The target was the SCP2 domain-containing protein from Haloarcula.

Target sequence: MTVTLPTDADDWAAAWRDRINERAAFADSADDFTAVFCFEIRADDAYTGEPIQFVVVIKDGVCTAAGTVADPEYDFAFRGPYSEWVTMLQGDLDISAAAMDGTFDVEGDTMRLLRRQDTIAEMVAAAQNVDTEFEY

Starting minibinder sequence: QNRYDNPPAVAALVALIIIIIRKAYADVRREAAEARERGEDVREQEEDFERIRRIGESVERQLRANQ

All structures here were predicted, and every outcome was computed from those models rather than measured.

## Mutant 1: Ile52Phe

With Ile52Phe, an edit in the binder's second helix, the modelled interface deteriorated relative to the starting design. Ile52 had rested against Met111 of the target, a natural pairing of a branched hydrocarbon with a flexible, nonpolar side chain. The mutant could not be placed reliably on the target, so its contacts were unknown. Phenylalanine is also hydrophobic, which suggested that the difficulty lay in the size or shape of its rigid ring. The starting design remained the running best.

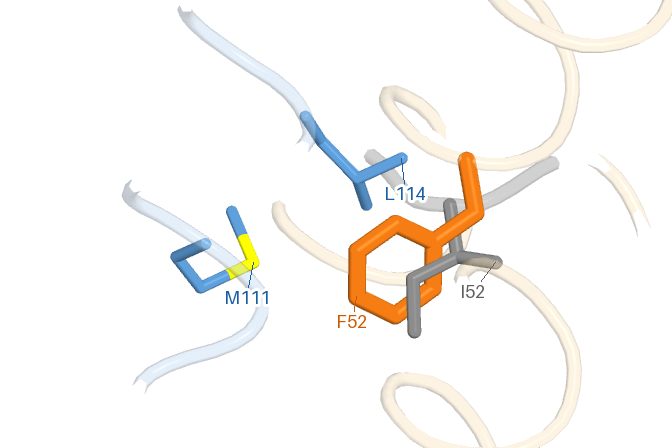
Ile52Phe beside target Met111 and Leu114, with the old side chain in gray, the new one in orange and the target's residues in blue. Each close-up shows one of several predicted models, with close polar atoms joined by dashes; a bond that most other predictions lack is treated as absent in the text.

## Mutant 2: Ala9Thr

Ala9Thr, near the beginning of the first helix, left the modelled interface about the same. Ala9 had used its backbone to form a hydrogen bond with target Gln128. Threonine, which offers both a hydroxyl and a methyl group, also hydrogen-bonded to Gln128 and leaned against target Ala125. There appeared to be room for the larger residue but little to gain from it, and alanine was retained.

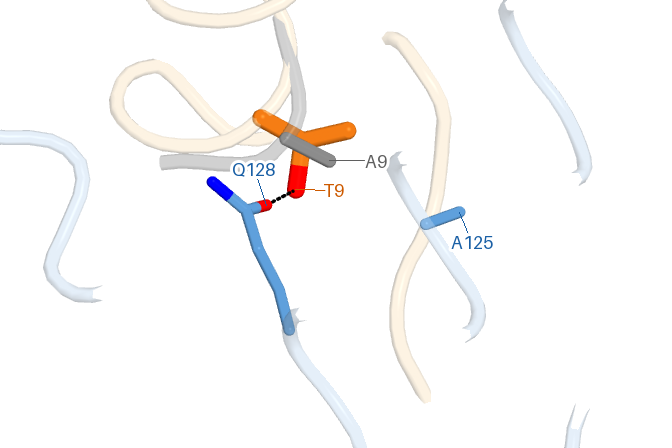
Ala9Thr with target Ala125 and Gln128.

## Mutant 3: Val14Ile

Adding one carbon to the first helix through Val14Ile made no appreciable difference to the modelled interface. Valine had made no consistent contact with the target, whereas isoleucine reached target Ile95. Nearby, binder Ile17 came into contact with target Gln117. Two isoleucines are chemically well matched, but their meeting here may have been too peripheral to matter. The edit was not carried forward.

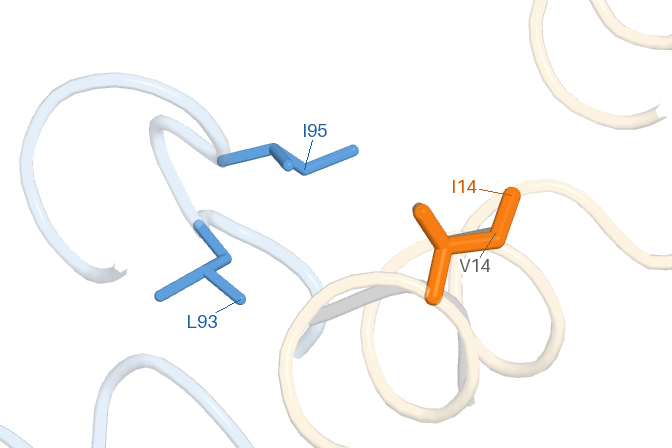
Val14Ile with target Leu93 and Ile95.

## Mutant 4: Ile52Gln

The modelled interface deteriorated when the second helix received Ile52Gln. In place of the nonpolar contact between Ile52 and target Met111, the mutant offered a polar amide, and its position on the target became uncertain. Taken together with the phenylalanine mutant, this implied that position 52 needed both hydrophobic character and a compact aliphatic shape. Isoleucine stayed.

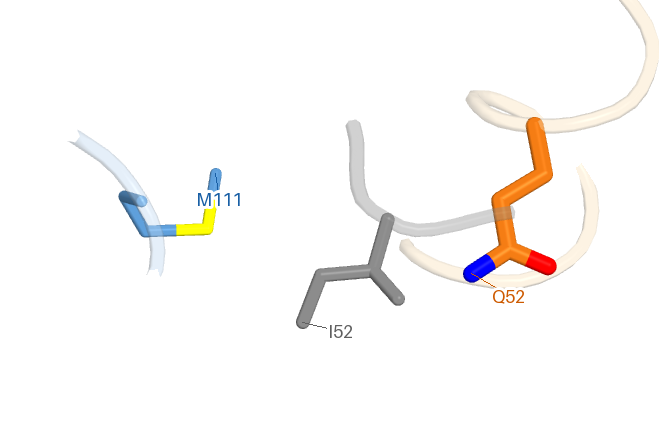
Ile52Gln near target Met111, with the mutant superimposed on the earlier design's pose.

## Mutant 5: Lys23Ile

Lys23Ile removed a positive charge from the first helix, and the modelled interface deteriorated. Lys23 had lain against target Val106 and Thr110, while the mutant gave no dependable bound arrangement to compare with it. A lysine can make nonpolar contacts along its chain while keeping its charged tip in water. The shorter, branched isoleucine may have lacked that reach and flexibility, so the running best kept its lysine.

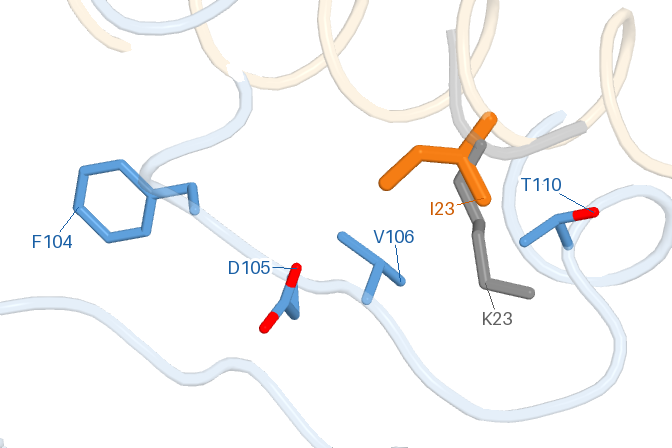
Lys23Ile among target Phe104, Asp105, Val106 and Thr110.

## Mutant 6: Ala9Tyr

After Ala9Tyr placed an aromatic ring early in the first helix, the modelled interface was neither better nor worse to any clear degree. Tyrosine preserved alanine's backbone hydrogen bond to target Gln128, added one to the backbone of target Ala121, and spread across target Val124, Ala125 and Gln128. Meanwhile, binder Pro8 lost its own backbone hydrogen bond to Gln128.

Gains and losses may have offset each other. Since alanine, threonine and tyrosine all fared alike, however, the simpler inference was that this side chain mattered little. The edit was set aside.

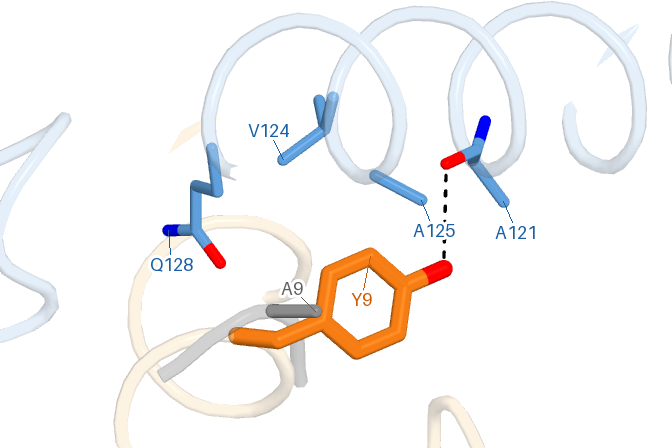
Ala9Tyr with target Ala121, Val124, Ala125 and Gln128.

## Mutant 7: Arg51Ile

With Arg51Ile in the second helix, the modelled interface improved. Arg51 had touched target Met111, but it had also held a positive charge close to that of target Arg115. Isoleucine maintained the methionine contact without the charge, and in the first helix binder Ile19 gained a contact with target Val106. Relief of electrostatic repulsion was the likely explanation, perhaps helped by the suitability of an aliphatic side chain beside methionine. This mutant became the running best.

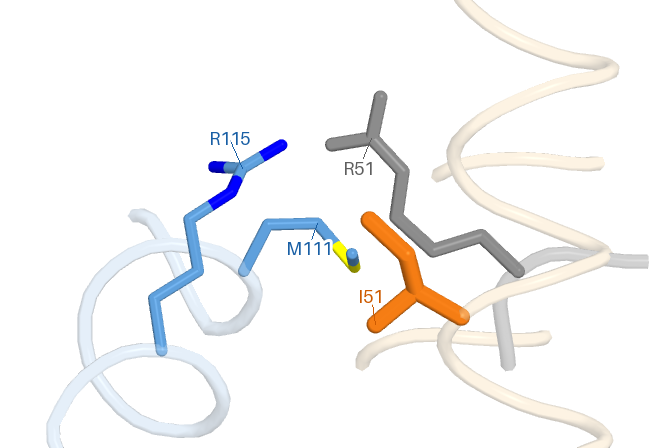
Arg51Ile with target Met111 and Arg115.

## Mutant 8: Ala24Asn

Ala24Asn was made in the first helix of the new running best, and the modelled interface deteriorated sharply. Ala24 had sat close enough to target Thr110 to form a backbone hydrogen bond. With asparagine present, the prediction no longer settled on a trustworthy complex. Such a close approach probably left little space for a larger side chain, least of all an amide that would have to shed water and find new hydrogen-bonding partners. The edit was discarded.

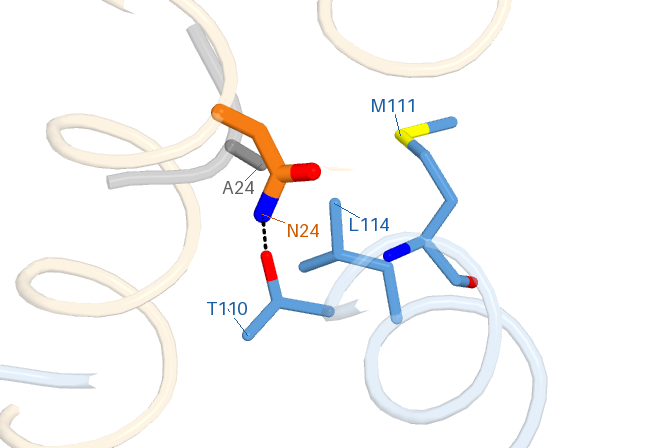
Ala24Asn with target Thr110, Met111 and Leu114.

## Mutant 9: Arg3Ala

Arg3Ala shortened a side chain in the binder's N-terminal loop, and the modelled interface improved greatly. Arg3 had found no lasting partner on the target. Alanine nestled against target Ala121 and Glu122 and formed a backbone hydrogen bond to Glu122. Its neighbor, binder Tyr4, also joined the interface, lying against target Asp118 and Ala121 and hydrogen-bonding to Asp118. Binder Leu16 lost its contact with target Ile120.

Charge alone might have recommended arginine near these acidic residues. The new contacts instead suggested that a small side chain let the loop approach the target helix closely, bringing both its backbone and the adjacent tyrosine into use. The edit joined Arg51Ile in the running best.

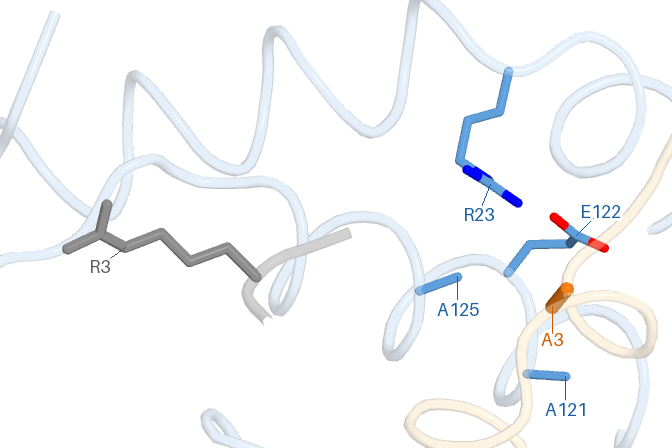
Arg3Ala with target Arg23, Ala121, Glu122 and Ala125, the old binder being superimposed on the new pose.

## Mutant 10: Tyr4His

When Tyr4His was introduced into the same loop, the modelled interface deteriorated. Histidine made no persistent contact, giving up tyrosine's hydrogen bond to target Asp118 and its fit against Asp118 and Ala121. Binder Ala3 also lost its hold on target Ala121 and Glu122.

New contacts along the first helix did not make up the difference: binder Ala11 met target Gly91, binder Leu13 met target Val124, and binder Arg22 hydrogen-bonded to the backbone of target Met100. Positions 3 and 4 seemed to engage as a unit, which the smaller, more polar histidine ring could not anchor. Tyrosine was retained.

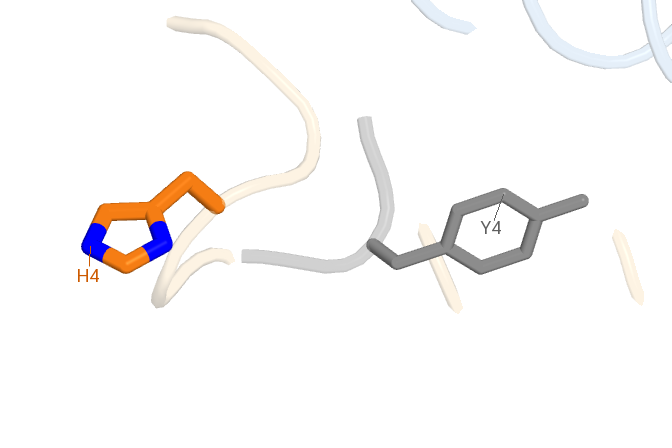
Tyr4His with the old binder superimposed on the new pose and no target residue near enough to be drawn.

## Mutant 11: Ile17Met

The modelled interface improved with Ile17Met, an edit within the first helix. Ile17 had touched target Gln117, and methionine extended this contact to target Leu114. Several other binder residues adjusted: Tyr4 gained a hydrogen bond to target Gln117, Leu13 came against that same glutamine, and Ala11 reached target Leu93, while Ile21 drew back from Leu114.

The longer, unbranched side chain plausibly followed the target surface better than isoleucine had, although its direct contribution could not be separated from the surrounding adjustments. Met17 was carried forward with Ala3 and Ile51.

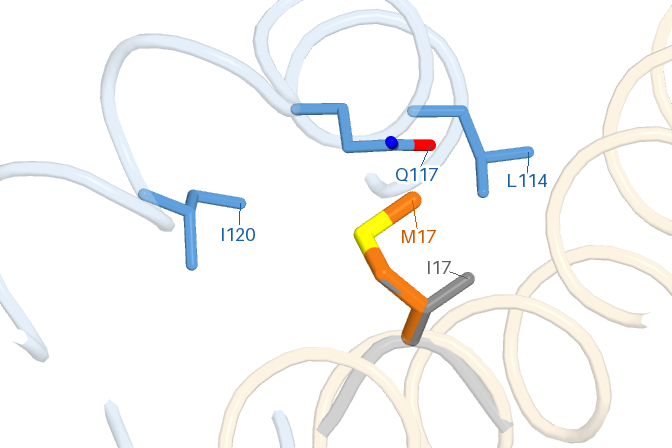
Ile17Met with target Leu114, Gln117 and Ile120.

## Mutant 12: Asp48Gln

Asp48Gln took a negative charge from the second helix and left the modelled interface essentially unchanged. Aspartate and glutamine both lay against target Met111, and the contact between binder Ala11 and target Leu93 disappeared. Methionine offers neither a charge nor a strong hydrogen-bonding partner, so it may have had little basis for distinguishing these polar side chains. The running best kept Asp48.

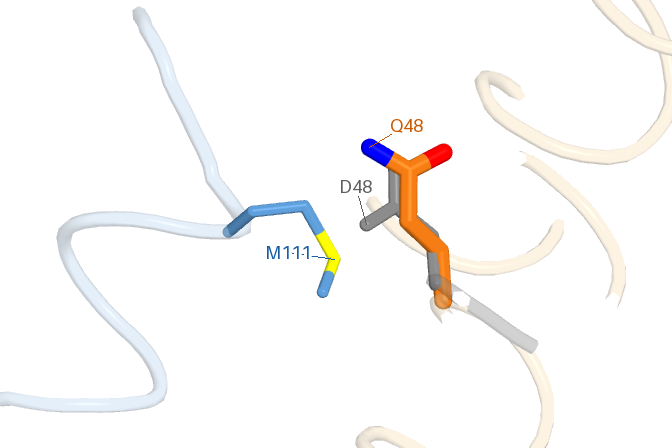
Asp48Gln beside target Met111.

## Mutant 13: Ala24Leu

Enlarging a nonpolar residue of the first helix through Ala24Leu caused the modelled interface to deteriorate. In the running best, Ala24 only grazed target Thr110, Met111 and Leu114. Leucine made fuller contact with Thr110 and Met111, and binder Ile21 regained Leu114, but binder Ile20 lost Thr110 and binder Ile52 lost Met111.

Leucine thus appeared to win its contacts by displacing residues that were already well placed. Both leucine and asparagine had fared worse than alanine, pointing to limited space at this position, with polarity a possible added burden for asparagine. Alanine remained.

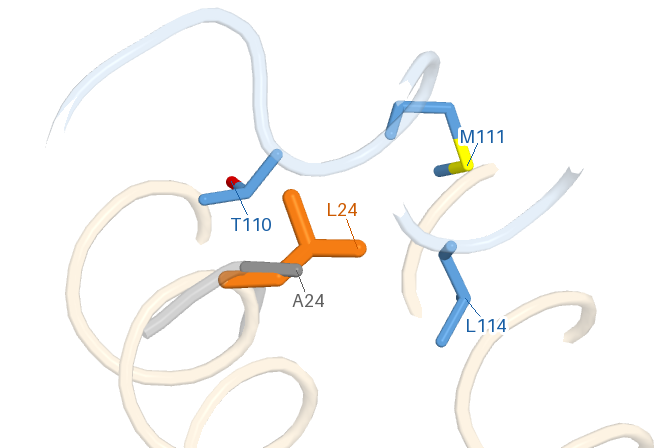
Ala24Leu with target Thr110, Met111 and Leu114.

## Mutant 14: Pro8Ala

With Pro8Ala at the start of the first helix, the modelled interface held steady. The backbone hydrogen bond to target Gln128 survived the exchange, as was reasonable for an interaction that did not use the proline ring. Farther away, binder Gln62 lost a hydrogen bond to target Gln117 without evident cost. The edit was not adopted.

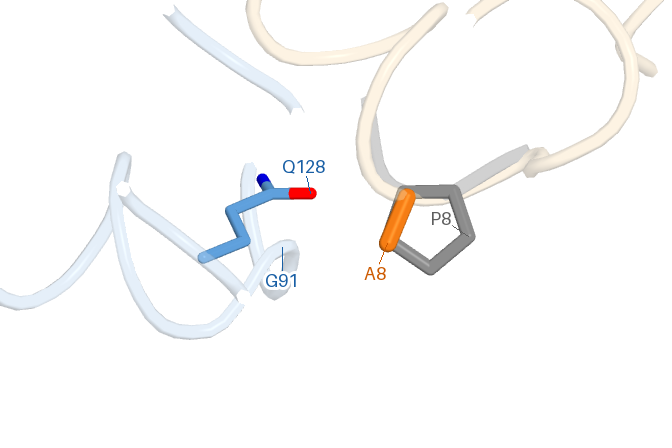
Pro8Ala with target Gly91 and Gln128.

## Mutant 15: Leu16Ile

Leu16Ile moved the branch point of a side chain in the first helix, with little effect on the modelled interface. Both isomers sat against target Phe78 and Met88. This nonpolar patch seemed to accept either shape when the volume and hydrocarbon character were preserved. Leucine stayed in the running best.

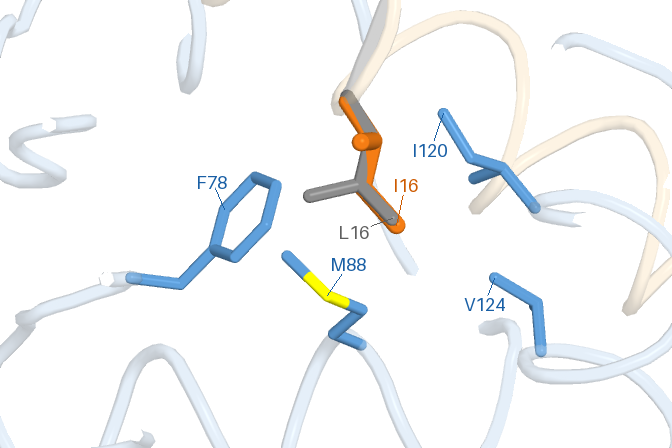
Leu16Ile among target Phe78, Met88, Ile120 and Val124.

## Mutant 16: Ile21Leu

The modelled interface was much the same after Ile21Leu, farther along the first helix. Isoleucine had only brushed target Leu114, whereas leucine settled against it. Binder Met17, Ile20 and Ile55 already contacted that residue, which may explain why further coverage brought no clear benefit. The edit was left out.

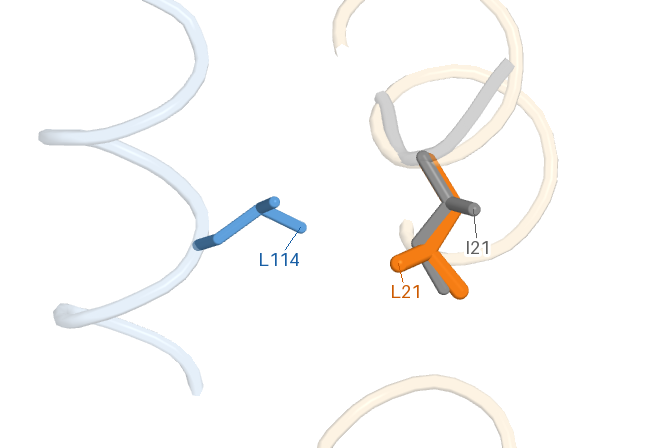
Ile21Leu beside target Leu114.

## The best design and the target's preferences

The best design overall was mutant 11, which combined Arg3Ala, Ile17Met and Arg51Ile. Its modelled interface was greatly improved over that of the starting design and was predicted with confidence.

Final sequence: QNAYDNPPAVAALVALMIIIIRKAYADVRREAAEARERGEDVREQEEDFEIIRRIGESVERQLRANQ

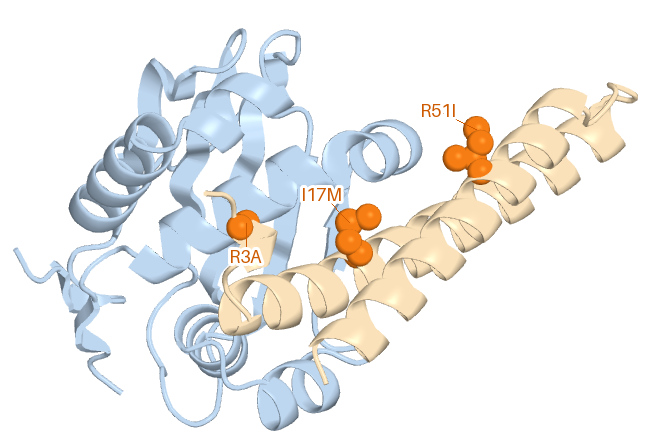
The whole final complex, with the target in pale blue, the binder in pale orange and the side chains from Arg3Ala, Ile17Met and Arg51Ile as orange spheres.

The predictions favored a binder whose first helix presented a broad aliphatic face. Binder Leu13 met target Gln117, Ile120 and Ala121, while binder Leu16 met target Phe78 and Met88. Binder Ile19 covered target Met100, Phe104 and Val106, and binder Ile20 lay among target Phe78, Thr110, Leu113 and Leu114. Of these four positions only 16 was varied, and it accepted isoleucine as well. Long, flexible side chains were preferred to isoleucine at positions 17 and 23, with methionine spanning target Leu114 and Gln117 and lysine lying along target Val106 and Thr110.

On the second helix, the models favored isoleucines at positions 51 and 52 against target Met111, accompanied by binder Ile55 against target Leu114. In the N-terminal loop, they favored a small residue at position 3 beside tyrosine at position 4, together engaging target Gln117, Asp118, Ala121 and Glu122. Backbone hydrogen bonds from binder positions 8 and 9 to target Gln128, and a salt bridge from binder Arg22 to target Asp101, provided further polar contacts.

The predictions disfavored arginine at binder position 3 or beside target Arg115 at position 51, histidine at position 4, an aromatic or polar replacement at position 52, and enlargement of the alanine at position 24. Extra contact at positions 9, 14 and 21 earned no clear advantage. What this target favored in the models was a closely fitted nonpolar face, free of nearby like charges, with small residues wherever the two chains drew close.